# Minibinder changes against a Desulfonatronospira response regulator receiver protein

Target sequence: MNQDAIPNENASVEPDLFPPGSRACFIFTHEKGLTEKLVTIFESQGYYTATADDPGQGVAKLRLNRYDVAVVQHNSSNASMFEEINSWPGNTRRAMNLIVLGGEAPSMHQSQSLVLGANFYLNIDDSDNLEELIMQCLRGYQLYYHPWHKVLEEMND

Starting binder: MKFTINEEDYIEFLKKLYKLLKKINEEDKVIVHGPAGNNYMPAEKYEELKLFILAVKDSETGLYTVEIFDDEEEWFKAIKEVLGD

Predicted complex (target, then binder):
């Protein structure tokens, strides 16, 4: 049964369901409404989105796929996705903009993003301004890596 | 070590770093880790090289002040001073 029925597993491990050259965003939160809001925001910006039902699935997807952005809600019970991302080689880590949602610090708090190994930290209580804050994170990531992008462009011989 | 350079020279510094990291990346699992939420403060750590970099861009002049450390605790202290912690 499962050997012939594993086409579902083969379909679920087809990691690149996104068109070539497209941009992808991984989203994990503990609230369905917040996840749906983030999906809407990123799809309106031309991203393909992926979600996870639990942190274990999240780790599996992060290992299997390359996302340009990850929005991950942090709490005391879900360290595994952060442990996975923080284990990545530098070239892999630089390619992904990690935006953490939490309740411990104001949005754009730099020390909290440093502690978590993230590019940005957003406070979940700012959800009414979420789209504007996300746009700031996307722009900030591009500005942060502008010199590196120039290096890669010049070395792309 | 601490120096202030324009963006063109900062990019040249990064080219040298890129070549070094490419040479060792497959063997040493170089970890780049910094508070990337600041448009003006790239901070990166290359643990196998014992190399910790903090660059702060002055938005008015466009110059980068680059500080290089060989000790992670001194690097974190410098980051916290820039952040106002």
């Amino acid at each position: 049964m499962n050997q012939d029925a594993i086409p579902n597993e083969n379909a679920s491990v087809e990691p690149d369901l996104f068109p070539p050259g497209s941009r992808a965003c991984f989203i994990f939160t503990h609230e369905k409404g917040l996840t749906e809001k983030l999906v809407t925001i990123f799809e309106s910006q031309g991203y393909y989105t992926a979600t996870a039902d639990d942190p274990g699935q999240g780790v599996a997807k992060l290992r299997l796929n390359r996302y340009d952005v990850a929005v991950v809600q942090h709490n005391s019970s879900n360290a595994s996705m952060f442990e996975e991302i923080n284990s990545w080689p530098g070239n892999t880590r630089r390619a992904m903009n990690l935006i953490v949602l939490g309740g411990e610090a104001p949005s754009m708090h730099q020390s909290q993003s440093l502690v978590l190994g993230a590019n940005f930290y957003l406070n979940i209580d700012d959800s009414d301004n979420l789209e504007e804050l996300i746009m700031q994170c996307l722009r900030g990531y591009q500005l942060y890596y502008h010199p590196w992008h120039k290096v890669l462009e010049e070395m792309n011989d | 070590m601490k120096f202030t350079i324009n963006e063109e020279d900062y990019i040249e510094f990064l080219k040298k770093l890129y070549k070094l990291l490419k040479k060792i990346n497959e063997e040493d699992k170089v970890i780049v880790h910094g508070p990337a939420g600041n448009n003006y403060m790239p901070a990166e750590k290359y643990e196998e090289l014992k190399l910790f970099i903090l660059a702060v861009k002055d938005s008015e002049t466009g110059l980068y002040t680059v500080e290089i450390f060989d000790d992670e605790e001194e690097w974190f202290k410098a980051i916290k001073e820039v952040l106002g912690d």

All structures here were predicted, and every verdict on binding was computed from them rather than measured.

## p.Tyr18Phe/p.Asn38Ser/p.Asp85Tyr

The starting binder was the first template. Its Tyr18, in helix 1, lay against target Trp148, Val151, Leu152 and Met155. Of the two loop residues, Asn38 had no lasting contact and Asp85 hydrogen-bonded to target Ser111.

These changes probably impaired binding severely. No reliable complex emerged, so the lost hydroxyl, lost charge and added bulk could not be judged separately.

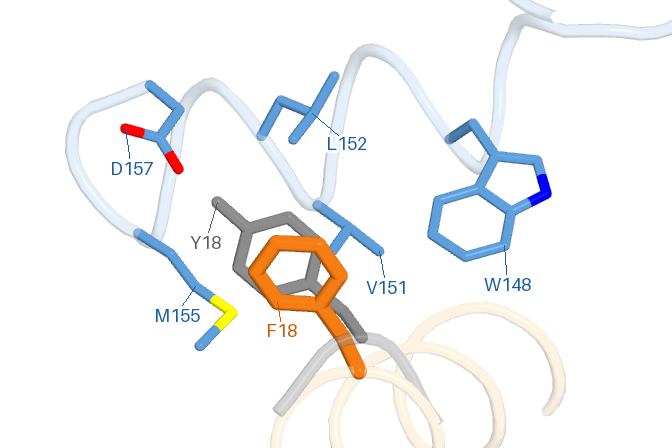
The p.Tyr18Phe site with target Trp148, Val151, Leu152, Met155 and Asp157 (old side chain gray, new orange, target blue). Here and below, any dashes link polar atoms that lie close in one sampled model; the discussion ignores those that don't recur across predictions.

## p.Gly34Ile/p.Leu83Val

Binder Gly34, in strand 3, grazed target Ala118, while Leu83, in helix 2, rested on target Gln110 and Ser111.

Placed in the template, the pair shifted predicted binding favorably and became the new template. Ile34 reached target Tyr144, and Val83 added target Leu114 to its contacts. Binder Asp28 gained a salt bridge to target Arg94, although binder Ala43 lost its backbone bond to Tyr144. Extra hydrophobic burial plausibly helped, but neither change was tested alone.

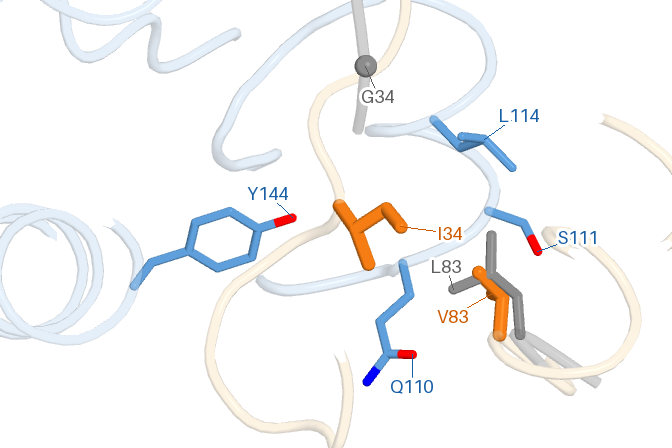
p.Gly34Ile/p.Leu83Val with target Gln110, Ser111, Leu114 and Tyr144, the old binder overlaid on the new pose.

## p.Leu14Ile/p.Val30Leu

Binder Leu14, in helix 1, sat against target Pro147, Trp148 and Val151. Val30, in strand 2, met target Gly90 and Arg94.

Carrying both changes, the binder was predicted to bind less well than the template. Ile14 kept the same partners, and Leu30 traded Gly90 for Arg93. Binder Ile11 and Lys15 lost contacts, suggesting that the altered shapes unsettled helix 1.

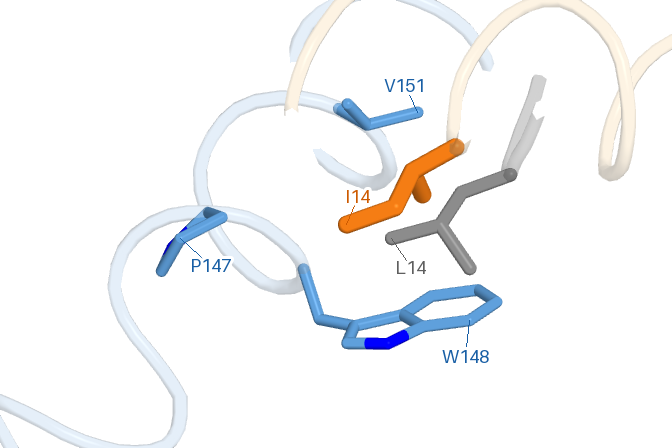
p.Leu14Ile with target Pro147, Trp148 and Val151.

## p.Lys19Asp/p.Ile79Thr

Binder Lys19, in helix 1, leaned on target Met155, and Ile79, in helix 2, covered target Leu114.

This pair probably impaired binding. Asp19 hardly reached Met155, while Thr79 still met Leu114. Both replacements offered less hydrocarbon to a greasy partner, so either could have been responsible.

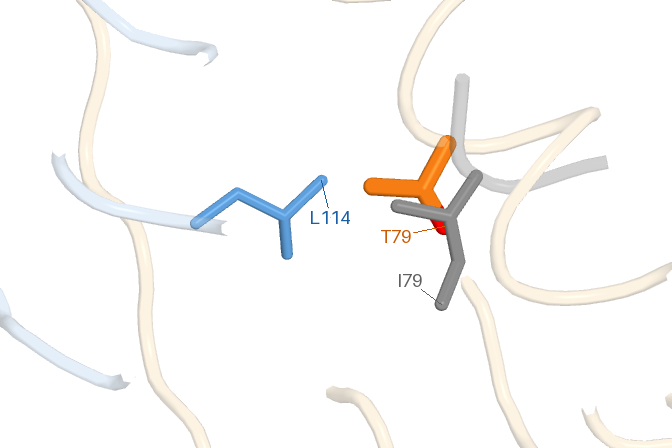
p.Ile79Thr with target Leu114.

## p.Asp85Gln

In the template, the binder's terminal Asp85 nestled against target His109, Gln110 and Ser111, hydrogen-bonding to all three.

The change left predicted binding about where it was, and the template stayed. Gln85 kept only a hydrogen bond to Ser111, so the charge and extra contacts apparently added little, perhaps because a chain end is mobile and exposed.

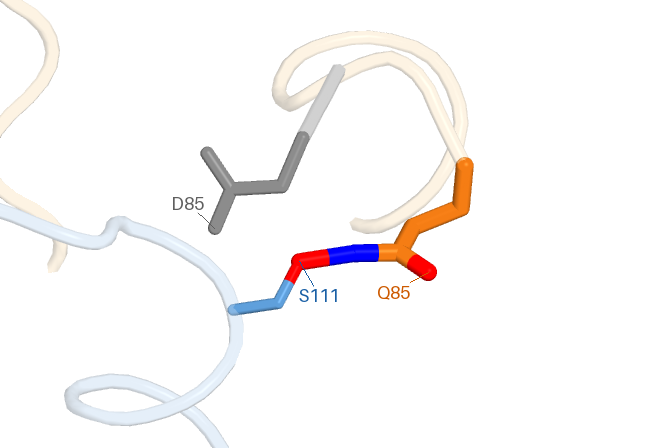
p.Asp85Gln with target Ser111, the old binder overlaid on the new pose.

## p.Ile11Pro

Binder Ile11, in helix 1, touched target Pro147 and Lys150.

With this change, the binder was predicted to be far poorer than the template, and it found no trustworthy placement. Proline cannot donate a helical backbone hydrogen bond, so it likely distorted the helix as well as removing isoleucine's packing.

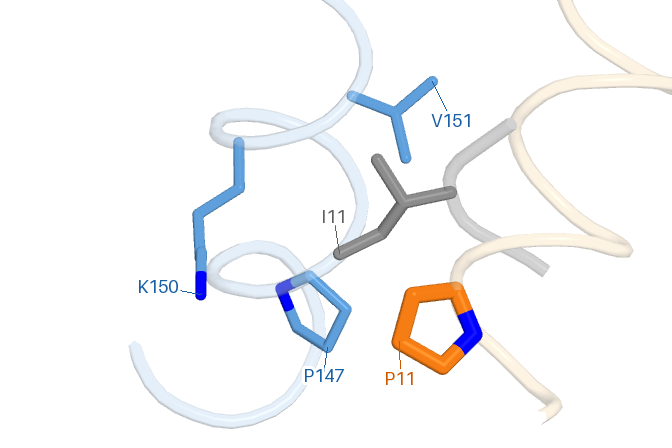
The p.Ile11Pro site with target Pro147, Lys150 and Val151.

## p.Tyr10Gly/p.Ile34Val/p.Ala43Tyr

Binder Tyr10, in helix 1, lay on target Pro147. Ile34 pressed against target Tyr144, which Ala43, in strand 4, only brushed.

The trio probably impaired binding greatly, and the model gave no dependable arrangement. Glycine may have loosened the helix, valine may have fallen short, or the new tyrosine may have crowded the interface.

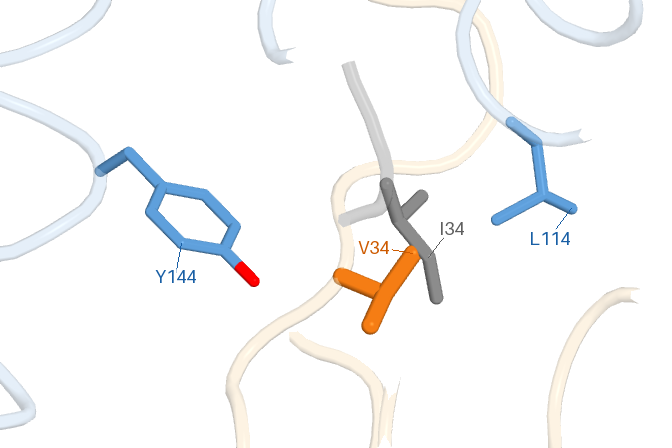
The p.Ile34Val site with target Leu114 and Tyr144.

## p.Ile34Met/p.Ala36Val/p.Pro42Ala

Binder Ile34 contacted target Tyr144, Ala36 in the same strand had no regular partner, and Pro42, in strand 4, skimmed Tyr144.

In the template, these changes shifted predicted binding unfavorably. Met34 moved to target Gln110, Ser113 and Leu114, Val36 met Gln110, and Ala42 made a backbone hydrogen bond to Tyr144. Binder Asp85 lost contacts, but with so much gained, the contacts did not explain the decline.

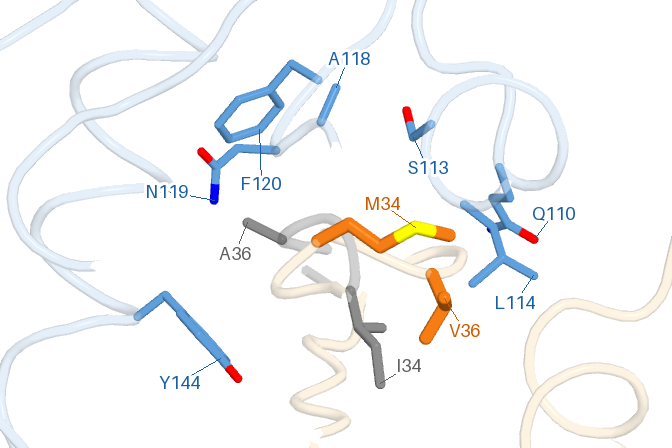
p.Ile34Met and p.Ala36Val with target Gln110, Ser113, Leu114, Ala118, Asn119, Phe120 and Tyr144.

## p.Pro42Gly

Binder Pro42, with its slight touch on target Tyr144, was now changed alone.

Carrying glycine, the binder improved in predicted binding and became the template. Gly42 formed a backbone hydrogen bond to Tyr144, and binder His33 settled against target Phe120, Tyr144 and Tyr145. Removing the proline ring likely freed the backbone to bond. Ala42 had bonded too, so its companion changes or its methyl group may have offset that benefit.

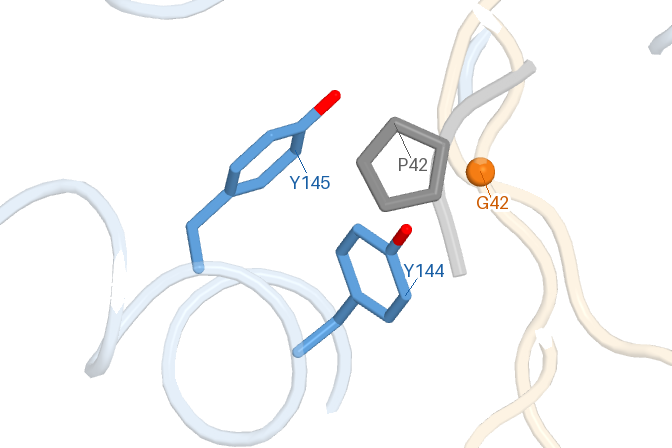
p.Pro42Gly with target Tyr144 and Tyr145.

## p.Glu7Gln/p.Val30Gly/p.Glu44Asp

Binder Glu7, in helix 1, touched target Pro147, and Val30 lay across target Gly90, Arg93 and Arg94. Glu44, in strand 4, marginally contacted target Arg94 and Trp148.

The combination probably impaired binding. Gln7 retained Pro147 and Asp44 formed a salt bridge with Arg94, but Gly30 only grazed Gly90. Losing valine's packing and strand preference was a plausible cause, though it was not isolated.

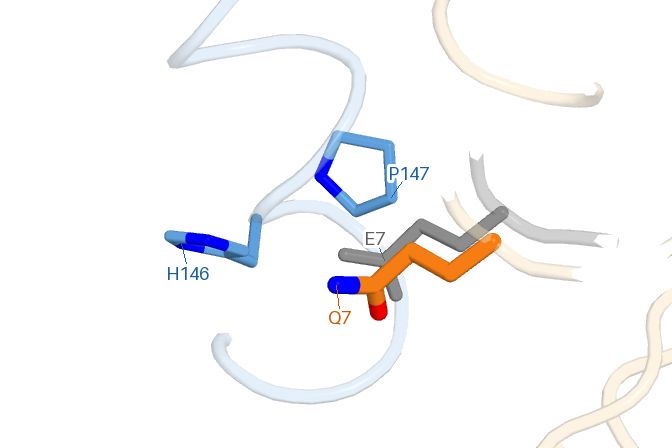
p.Glu7Gln with target His146 and Pro147.

## p.Leu14Met/p.Lys22Ile/p.Ile79Gln

Binder Leu14 contacted target Pro147, Trp148 and Val151, Lys22 in helix 1 just reached target Met155, and Ile79 sat on target Leu114.

Added to the template, the set shifted predicted binding sharply for the worse. Met14 kept only Trp148, Ile22 remained peripheral, and Gln79 scarcely met Leu114. Thinning the hydrophobic packing on both binder helices at once likely explained the large drop.

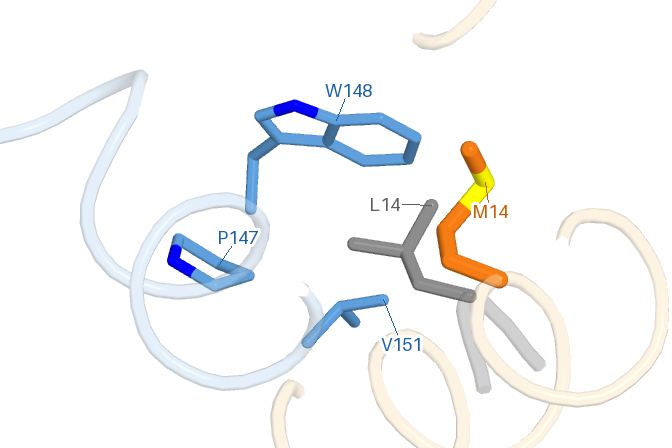
p.Leu14Met with target Pro147, Trp148 and Val151.

## p.Asp28Gly/p.Val32Pro/p.His33Ala

All three were binder loop positions. Asp28 hydrogen-bonded to target Gly90 and formed a salt bridge with target Arg94. Val32 touched target Gly117 and Ala118, while His33 lay among target Phe120, Gly140, Tyr144 and Tyr145.

With these changes, the binder was predicted to bind far better and became the template. Gly28 kept the backbone bond to Gly90, Pro32 added target Arg93, and Ala33 made backbone hydrogen bonds to target Asn119 and Tyr145. Binder Tyr46 picked up Arg94, and binder Tyr40 reached Phe120. Smaller side chains and a stiffening proline may have seated the backbone closer, but the credit belonged to the set.

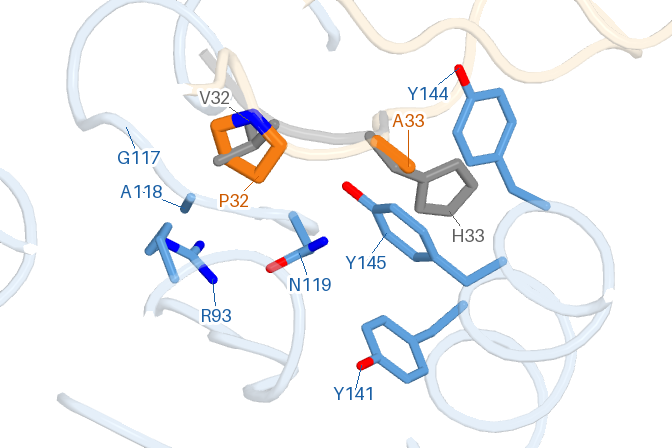
p.His33Ala and p.Val32Pro with target Arg93, Gly117, Ala118, Asn119, Tyr141, Tyr144 and Tyr145.

## p.Pro32Asn/p.Tyr46Trp

Binder Pro32 fitted against target Arg93, Gly117 and Ala118, and Tyr46, in strand 4, hydrogen-bonded to target Arg94.

The two changes probably impaired binding. Asn32 touched Arg93 and target Asn119 and bonded to the Gly117 backbone, whereas Trp46 had no consistent partner. Either the loss of loop rigidity or the missing tyrosine hydroxyl could have mattered.

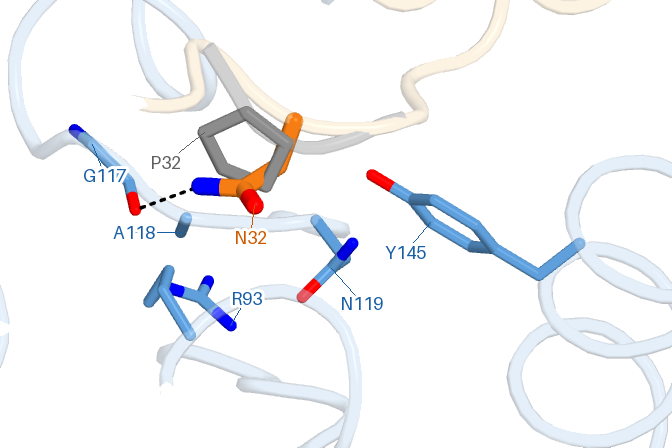
p.Pro32Asn with target Arg93, Gly117, Ala118, Asn119 and Tyr145.

## p.Ala55Ser/p.Lys80Glu

Binder Ala55, in strand 5, made a backbone hydrogen bond to target Tyr144. Lys80, in helix 2, brushed target Leu114.

Placed in the template, the pair left predicted binding essentially unchanged and was not kept. Ser55 only skimmed Tyr144 and Glu80 lost contact, while binder Val83 gained contact with Leu114. The lost interactions were presumably minor or compensated.

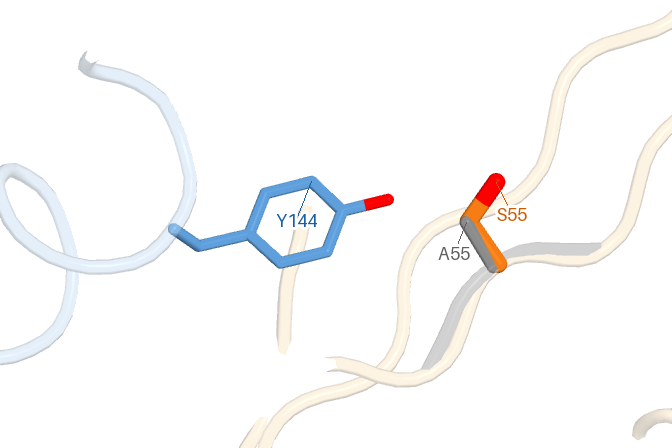
p.Ala55Ser with target Tyr144.

## p.Glu7His

Binder Glu7 hydrogen-bonded to target His146 and rested on target Pro147.

Carrying histidine, the binder matched the template in predicted binding, and the template stayed. His7 preserved both interactions and also lay against His146, suggesting that the position did not need a negative charge.

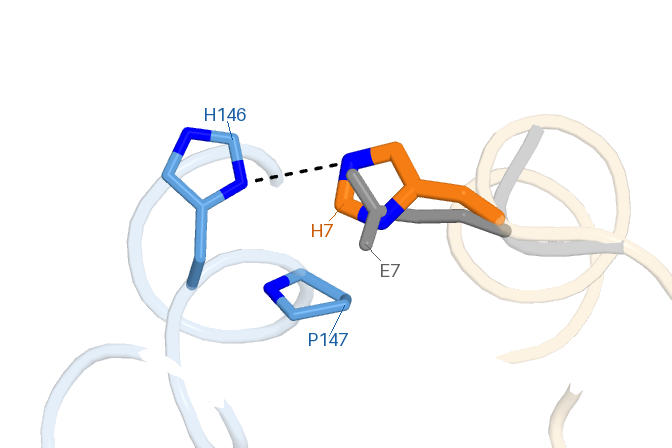
p.Glu7His with target His146 and Pro147.

## The final binder and what this target wants

The best design carried p.Asp28Gly/p.Val32Pro/p.His33Ala/p.Gly34Ile/p.Pro42Gly/p.Leu83Val. Its interface was modelled with confidence, and its predicted binding far exceeded that of the starting binder.

Final binder: MKFTINEEDYIEFLKKLYKLLKKINEEGKVIPAIPAGNNYMGAEKYEELKLFILAVKDSETGLYTVEIFDDEEEWFKAIKEVVGD

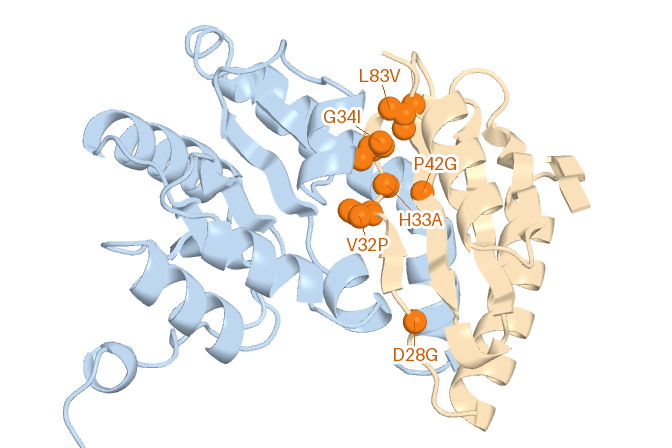
The whole final complex, with the target pale blue, the binder pale orange and side chains differing from the start as orange spheres.

The predictions favored an unbroken helix 1, with binder Tyr10, Ile11, Leu14, Leu17 and Tyr18 covering the hydrophobic target stretch of Pro147, Trp148, Val151, Leu152 and Met155. They also favored nonpolar Ile79 against target Leu114, and Val30 against target Gly90 and Arg93.

In the middle, they favored close backbone contact, with binder Gly28, Ala33 and Gly42 hydrogen-bonding to target Gly90, Asn119, Tyr144 and Tyr145, supported by Pro32 and Ile34. Binder Glu44 and Tyr46 supplied polar partners for target Arg94, while binder positions 7, 55, 80 and 85 tolerated some polar changes.

The clearest things to avoid were proline at binder positions 11 and 42. Designs that reshaped binder Leu14 or Val30, or made position 79 polar, also had poorer predicted binding, though those changes always came with others.